Mutating a minibinder against UBC9

The target is the SUMO-conjugating enzyme UBC9: MSGIAVFRLAEERKAWRKDHPLGFVAKPAKESDGTLNLFKWTCAVPGKKGTIWEGGLYKINVYFNDDYPSTPPVCKFDPPVYHPNVYYSGRICLSILNEELGWKSSISLREILIGIQDFLDDPNPEDPAQDDAYLAYVRNRAAYEERVRRDAQTIFCPDRILEQMKDE

The starting minibinder is: MSLKDKFNLEEIRKDIEFIKKAIEEAKDPKLFEEWLKKNPLDEEDFKKFGIGADQLVAYLEEHLKILEELEKKVEEEEGGEEDEEQ

This is the structural model for those sequences.
């Protein structure tokens, strides 16, 4: 394990515990033997107020590698979110998470999670990842938005998501 | 606000049918492999993180249960199919 990555992630954890946005969750995952894994975080972002995502809580698994912070983490919604730029695996396609595009070593976990919250209501139709959501977004926007609002109240109901995260 | 004002029954039913189809595909190893070939970035992620069809099926089955319960509640408000069970 890289000493640089471990030190940076320890500082990220300390900073998060001291101050974080209301409604956001971020913590190192607990392994089956009860130990903490600093290289896998269980996170969640609330849907932004005033958007079709409002009322939902969206769980994100964040996977860091030994080259962090030189390389970005992989971020995946779990469960996968109905969104044009989210792969069926849940993987988030966002420029700040791409080493060749917008990633910078100065970007914090806090900034990643806020960026993902903003990403939800800012689909990029030029970079489709999920066929069903992409086609709805471009061809039947009303149905896309209805699905997102329904999911926020059902699948991504905060009580349900928080229960899922309870032992993680 | 009532359930029929919040939720569109036709859209719920379309999503139920889609999810049932997706469950069938995820449970059939041949169809799942064909789906992975159409989604090469997902295939790489599934292999790297050890994600398999079982996890997708579990998610889809829970999602289906939630939608079927919602469908029943919305139908009850609209005086729908619940009357026919008697």
């Amino acid at each position: 394990m890289s000493g640089i990555a471990v030190f940076r992630l320890a500082e990220e954890r300390k900073a998060w515990r001291k101050d974080h946005p209301l409604g956001f969750v971020a913590k190192p995952a607990k392994e089956s033997d009860g130990t903490l894994n600093l290289f896998k975080w269980t996170c969640a972002v609330p849907g932004k107020k005033g958007t079709i995502w409002e009322g939902g809580l969206y769980k994100i698994n964040v996977y860091f590698n030994d080259d962090y912070p030189s390389t970005p983490p992989v971020c995946k919604f779990d469960p996968p979110v109905y969104h044009p730029n989210v792969y069926y695996s849940g993987r988030i396609c966002l420029s700040i998470l791409n080493e060749e595009l917008g990633w910078k070593s100065s970007i914090s976990l806090r900034e990643i999670l806020i960026g993902i919250q903003d990403f939800l209501d800012d689909p990029n139709p030029e970079d489709p990842a999920q066929d069903d959501a992409y086609l709805a977004y471009v061809r039947n926007r009303a149905a896309y938005e209805e699905r997102v609002r329904r999911d926020a109240q059902t699948i991504f109901c905060p009580d349900r998501i928080l229960e899922q995260m309870k032992d993680e | 606000m009532s359930l029929k004002d919040k939720f569109n029954l036709e859209e719920i039913r379309k999503d139920i049918e889609f999810i049932k189809k997706a469950i069938e595909e995820a449970k059939d190893p041949k169809l799942f492999e064909e789906w992975l070939k159409k989604n090469p970035l997902d295939e790489e992620d599934f292999k790297k993180f050890g994600i398999g069809a079982d996890q997708l099926v579990a998610y889809l089955e829970e999602h289906l249960k939630i939608l079927e319960e919602l469908e029943k509640k919305v139908e009850e408000e609209e005086g729908g199919e619940e009357d026919e069970e008697q």

All structures and binding effects described here are computed predictions, not measurements.

The first trial mutates binder lysine 6 to valine, and the predicted effect on binding is severely detrimental. Lys6 sits in a loop and only grazes target Gln153, which does little to explain why the variant has no reliable binding pose. The starting design remains the template, the best design so far, on which each trial builds.

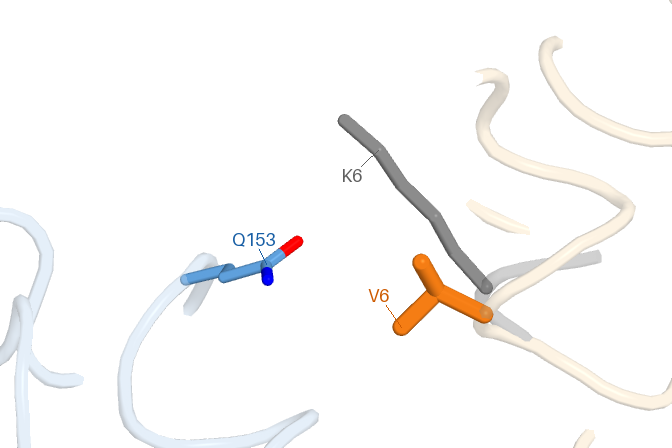
Lysine 6 to valine beside target Gln153, with the old side chain gray, the new one orange and the target blue. Only one of the repeated predictions is pictured each time, with dashes for its possible hydrogen bonds; the text goes by what most predictions agree on, which may be fewer bonds.

With phenylalanine 18 to tryptophan and aspartate 45 to asparagine, modelled binding is far worse than the template's. Binder Phe18, in helix 1, rests on target Asp132, while Asp45, in helix 3, hydrogen-bonds to target Ser89 and forms a salt bridge with Arg91. The variant cannot be placed confidently, perhaps because of added bulk, lost charge or both.

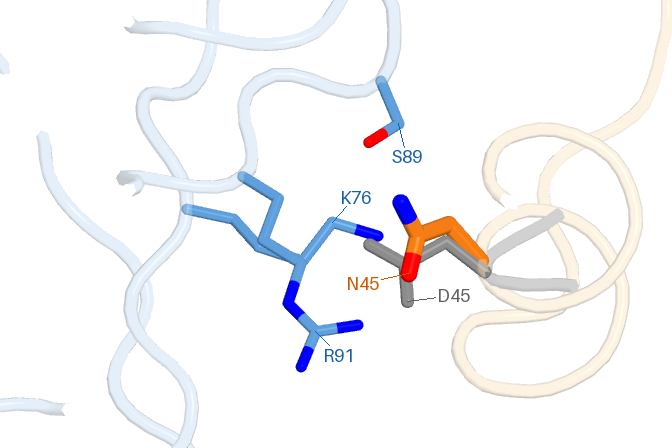
Aspartate 45 to asparagine, overlaid on the template's pose near target Lys76, Ser89 and Arg91.

Changing leucine 41 to phenylalanine and leucine 70 to glutamine sinks the expected affinity far below the template's. Binder Leu41, in helix 3, lies against target Tyr87, and Leu70, in helix 4, against target Arg150. One contact residue grows and the other turns polar, and no convincing complex emerges.

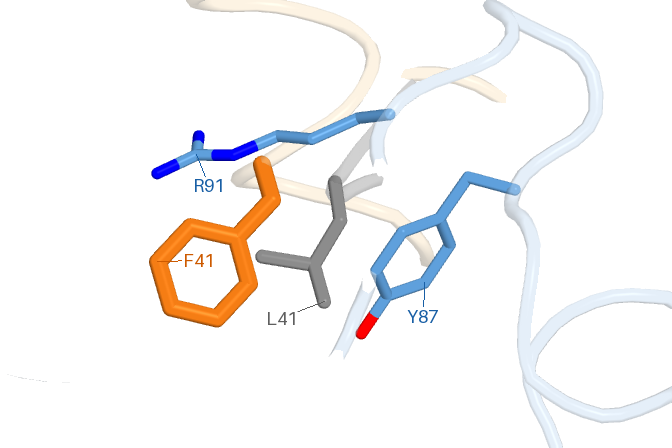
Leucine 41 to phenylalanine beside target Tyr87 and Arg91.

Isoleucine 12 to aspartate has a strongly harmful computed effect on binding. Binder Ile12, in helix 1, only brushes target Arg150, yet the variant has no dependable pose. Aspartate is charged and a poor helix former, so it may disturb the binder's own structure.

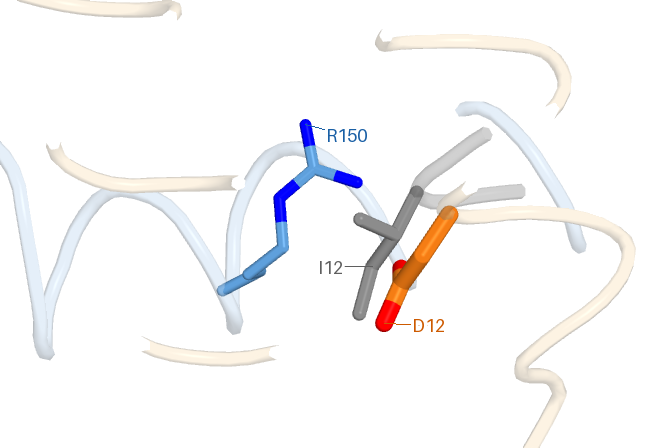
Isoleucine 12 to aspartate, overlaid on the template's pose near target Arg150.

After glutamate 11 to asparagine, predicted binding is better than the template's. Binder Glu11, in helix 1, hardly reaches target Arg150, whereas Asn11 sits against target Glu146 and hydrogen-bonds to it. A neutral amide can donate a hydrogen bond to a carboxylate that glutamate would repel, which plausibly explains the gain. This variant becomes the template.

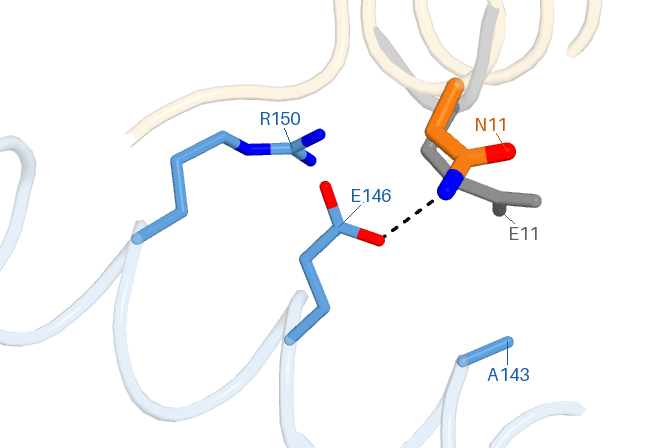
Glutamate 11 to asparagine beside target Ala143, Glu146 and Arg150.

Combining isoleucine 12 to glutamate, phenylalanine 18 to histidine and phenylalanine 49 to aspartate drops the modelled affinity far below the template's. Binder Phe49 normally reaches from a loop to target Tyr63, Val74 and Lys76. Three hydrophobic side chains turn polar at once, and no trustworthy pose remains to show which matters most.

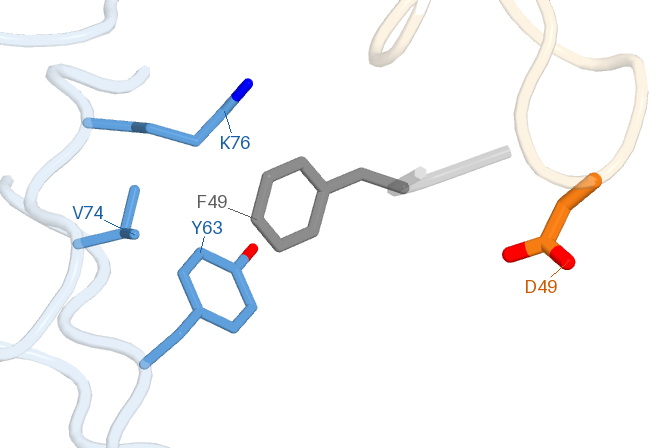
Phenylalanine 49 to aspartate, overlaid on the template's pose near target Tyr63, Val74 and Lys76.

Isoleucine 12 to tyrosine, phenylalanine 18 to lysine and phenylalanine 46 to histidine together have a very damaging predicted effect. The original residues lie by target Arg150, Asp132 and Ser89, respectively. Lysine could in principle pair with that aspartate, but the variant's placement is too uncertain to tell.

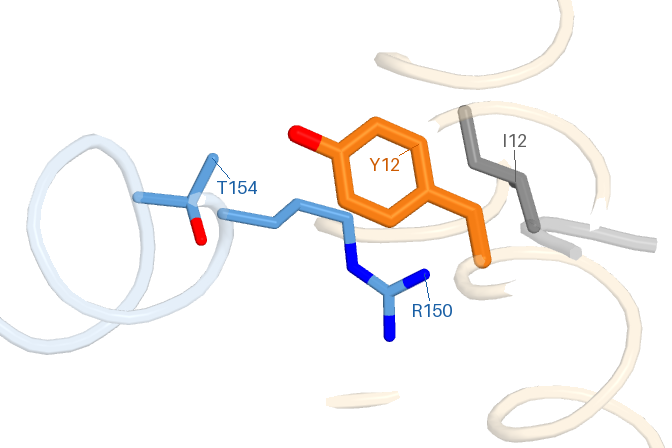
Isoleucine 12 to tyrosine, overlaid on the template's pose near target Arg150 and Thr154.

After asparagine 8 to isoleucine and leucine 41 to alanine, computed binding is much weaker than the template's. The binder's loop residue Asn8 hydrogen-bonds through its backbone to target Glu146. Branched isoleucine might reshape that loop, and alanine offers target Tyr87 less surface, but there is no clear pose to confirm either idea.

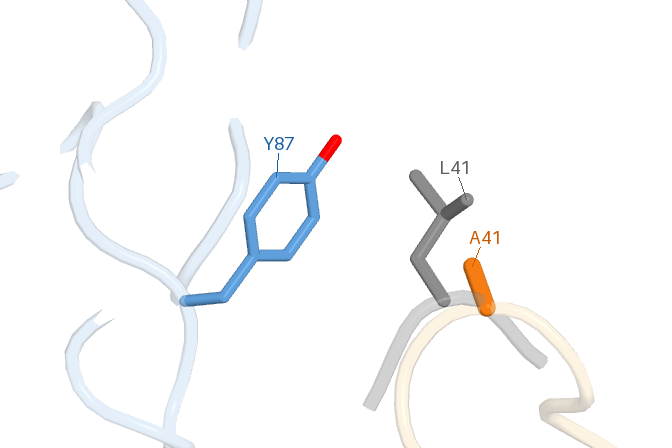
Leucine 41 to alanine, overlaid on the template's pose near target Tyr87.

The leucine 70 to glycine variant's affinity is expected to fall far below the template's. Glycine removes the side chain that leans on target Arg150, and the binder no longer docks convincingly. This single mutation shows that position 70 matters, probably through packing, the stability of helix 4 or both.

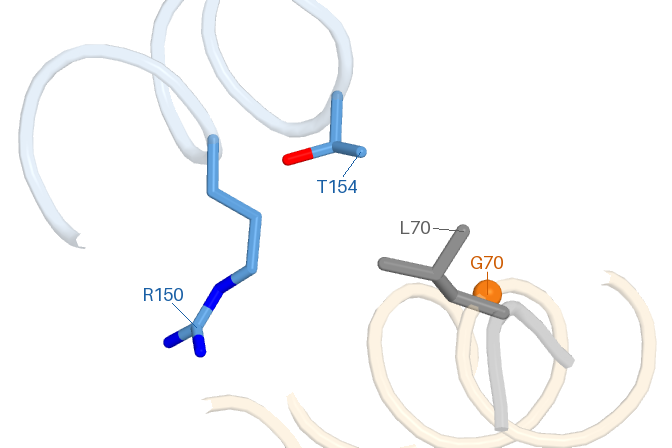
Leucine 70 to glycine, overlaid on the template's pose near target Arg150 and Thr154.

The modelled effect of tryptophan 35 to isoleucine, aspartate 45 to serine and phenylalanine 49 to glutamate is detrimental. In binder helix 2, Ile35 loses tryptophan's contact with target Tyr88. Binder Ser45 gives up the hydrogen bond to target Ser89 and the salt bridge to Arg91. Binder Glu49 trades aromatic packing for a salt bridge to target Lys76, apparently too little compensation.

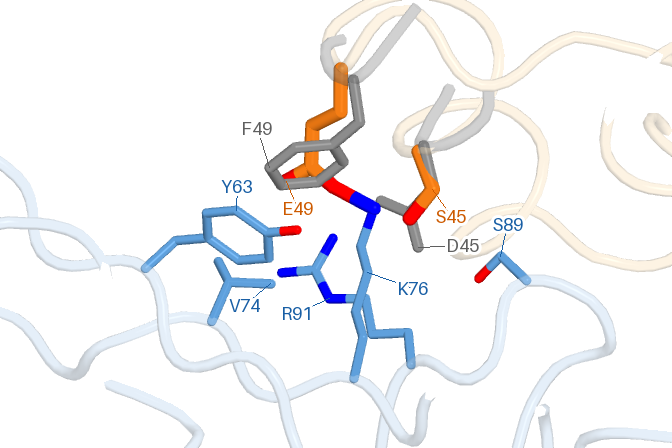
Phenylalanine 49 to glutamate and aspartate 45 to serine, with target Tyr63, Val74, Lys76, Ser89 and Arg91.

With aspartate 45 to tyrosine and isoleucine 51 to glutamine, predicted binding is far poorer than the template's. Binder Tyr45 spreads over target Val74, Lys76, Ser89 and Arg91 but lacks aspartate's hydrogen bond and salt bridge. The binder's loop residue Gln51 gains a hydrogen bond to target Lys76, while binder Phe49 stops packing against that lysine. The new contacts seem a poor exchange for the old.

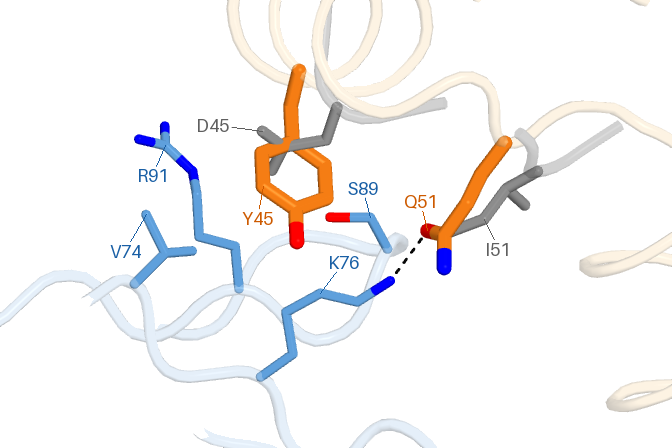
Aspartate 45 to tyrosine and isoleucine 51 to glutamine, with target Val74, Lys76, Ser89 and Arg91.

Phenylalanine 7 to glutamate with isoleucine 66 to valine puts the computed affinity far below the template's. The binder's loop residue Phe7 covers target Arg150 and Gln153, and its Ile66, in helix 4, meets target Thr154, Ile155 and Arg160. Both mutations remove nonpolar surface, which may be why no credible pose appears.

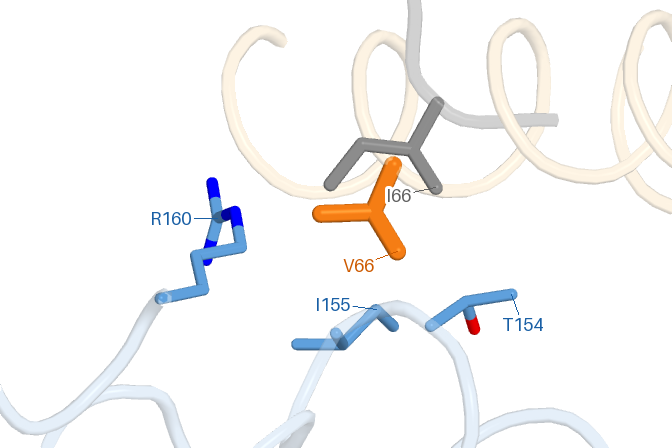
Isoleucine 66 to valine, overlaid on the template's pose near target Thr154, Ile155 and Arg160.

The predicted effect of alanine 22 to leucine with aspartate 42 to glutamine is favorable. Binder Asp42, in helix 3, hydrogen-bonds to the target backbone at Tyr88 and Ser89. The longer Gln42 bonds to the backbone at Tyr88 and Ala129, and rests against target Tyr87 as well as Tyr88. Binder Leu22, in helix 1, adds a faint contact with target Tyr88. Either mutation could supply the gain, and both enter the template.

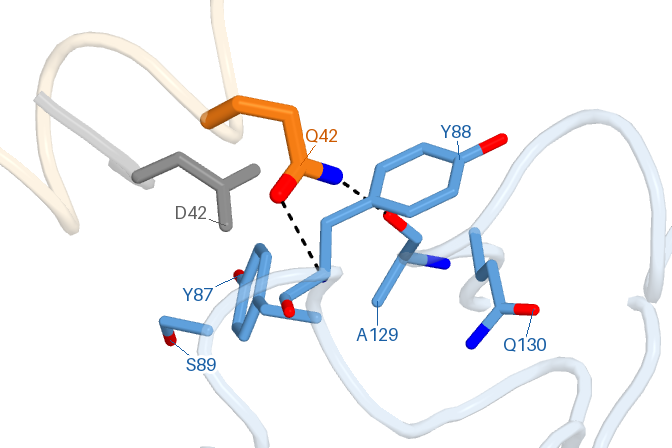
Aspartate 42 to glutamine among target Tyr87, Tyr88, Ser89, Ala129 and Gln130.

After aspartate 15 to glutamate, modelled binding is worse than the template's. Binder Asp15, in helix 1, forms salt bridges with target Arg147 and Arg150, but Glu15 holds no consistent contact. Packing is also lost between binder Asn11 and target Glu146, and between binder Leu67 and target Arg150. Since the charge is unchanged, side-chain length seems to matter.

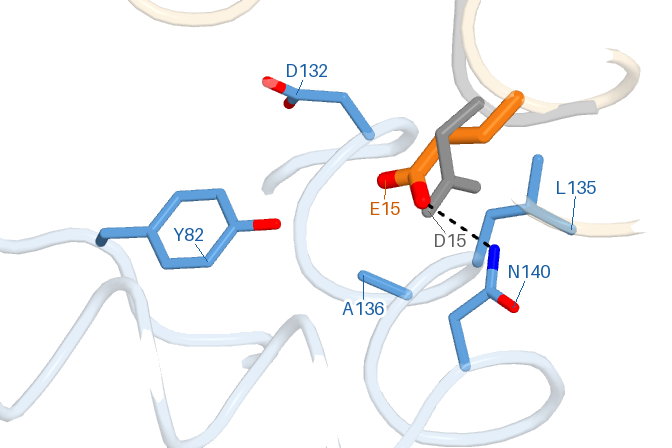
Aspartate 15 to glutamate, with the old binder overlaid on the new pose near target Tyr82, Asp132, Leu135, Ala136 and Asn140.

Phenylalanine 18 to arginine, leucine 41 to glycine and aspartate 54 to alanine lift the expected affinity above the template's. Binder Arg18 forms a salt bridge with target Asp132, which phenylalanine merely lay against. Binder Gly41 only skims target Tyr87 and Arg91, and binder Ile66 loses contact with target Arg160. Position 54, in helix 4, has no lasting target contact before or after. The charge pair is a plausible cause, though it is not tested alone. All three mutations join the template.

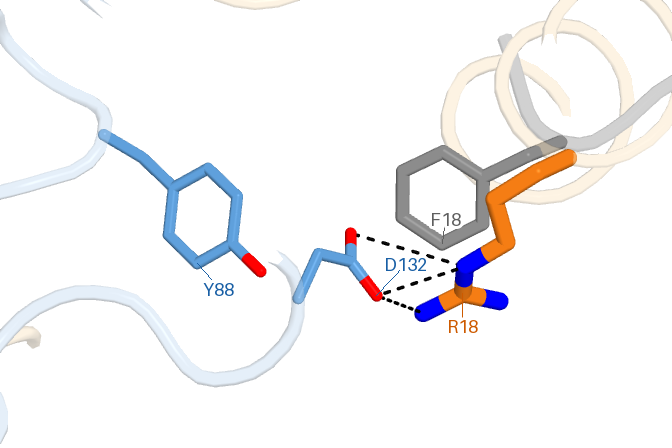
Phenylalanine 18 to arginine beside target Tyr88 and Asp132.

The computed effect of phenylalanine 49 to tyrosine is roughly neutral. Either ring lies on target Val74 and Arg91, and the backbone hydrogen bond to target Lys76 persists. Tyrosine adds packing against that lysine without evident benefit, so the template keeps Phe49.

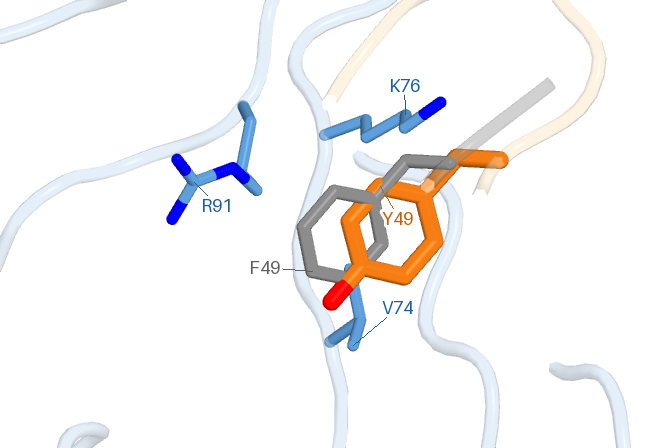
Phenylalanine 49 to tyrosine beside target Val74, Lys76 and Arg91.

With phenylalanine 7 to threonine, leucine 22 to arginine and glutamate 62 to valine, predicted binding is weaker than the template's. Binder Thr7 lets go of target Arg150 and Gln153, and Val62, in helix 4, forfeits a salt bridge to target Arg160. The pose shifts, and binder Asn8 and Asn11 lose their hydrogen bonds to target Glu146. Binder Arg22 pairs with target Asp132 and binder Tyr59 reaches target Tyr88, evidently without making up the loss.

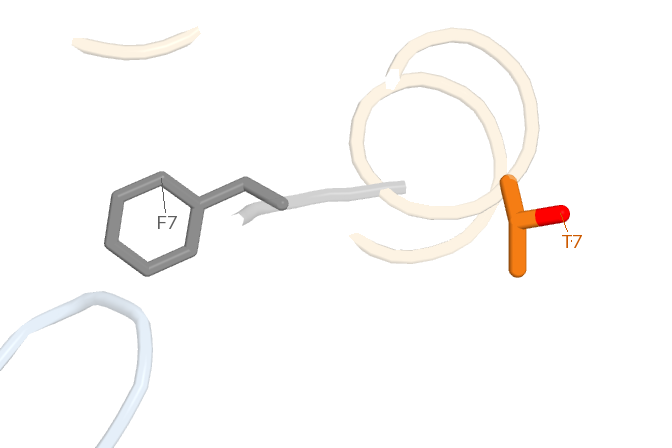
Phenylalanine 7 to threonine, with the old binder overlaid on the new pose.

The best design overall carries Asn11, Arg18, Leu22, Gly41, Gln42 and Ala54. It has a confidently modelled interface and is predicted to bind far better than the start.

Its sequence is: MSLKDKFNLENIRKDIERIKKLIEEAKDPKLFEEWLKKNPGQEEDFKKFGIGAAQLVAYLEEHLKILEELEKKVEEEEGGEEDEEQ

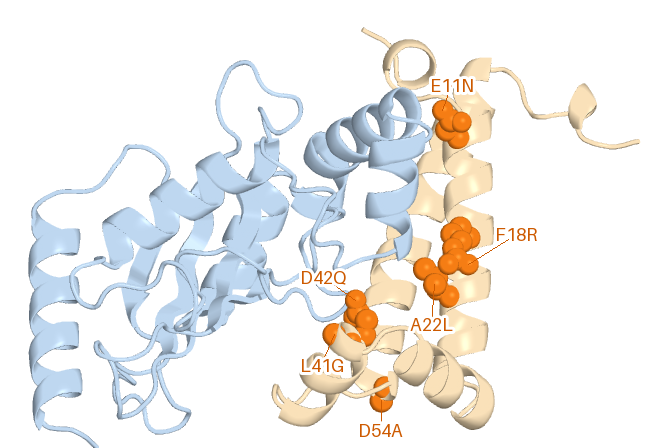
The final complex, with the target pale blue, the binder pale orange and side chains that differ from the start as orange spheres.

Against UBC9, the predictions favor a binder that surrounds target Arg150 with hydrophobic side chains, here Phe7, Ile12, Leu67 and Leu70, and meets its charge with a short aspartate at 15. They favor a neutral hydrogen-bond donor at 11 for target Glu146. The best design also pairs binder Arg18, Asp45 and Glu62 with target Asp132, Arg91 and Arg160, and sets binder Trp35 and Gln42 against target Tyr88, although these positions are tested only in combinations. Either phenylalanine or tyrosine at 49 serves to cover target Val74.

The predictions disfavor valine at binder position 6, aspartate at 12, glutamate at 15 and glycine at 70, along with every tested combination that removes Phe7 or Asp45 or puts an acid at 49.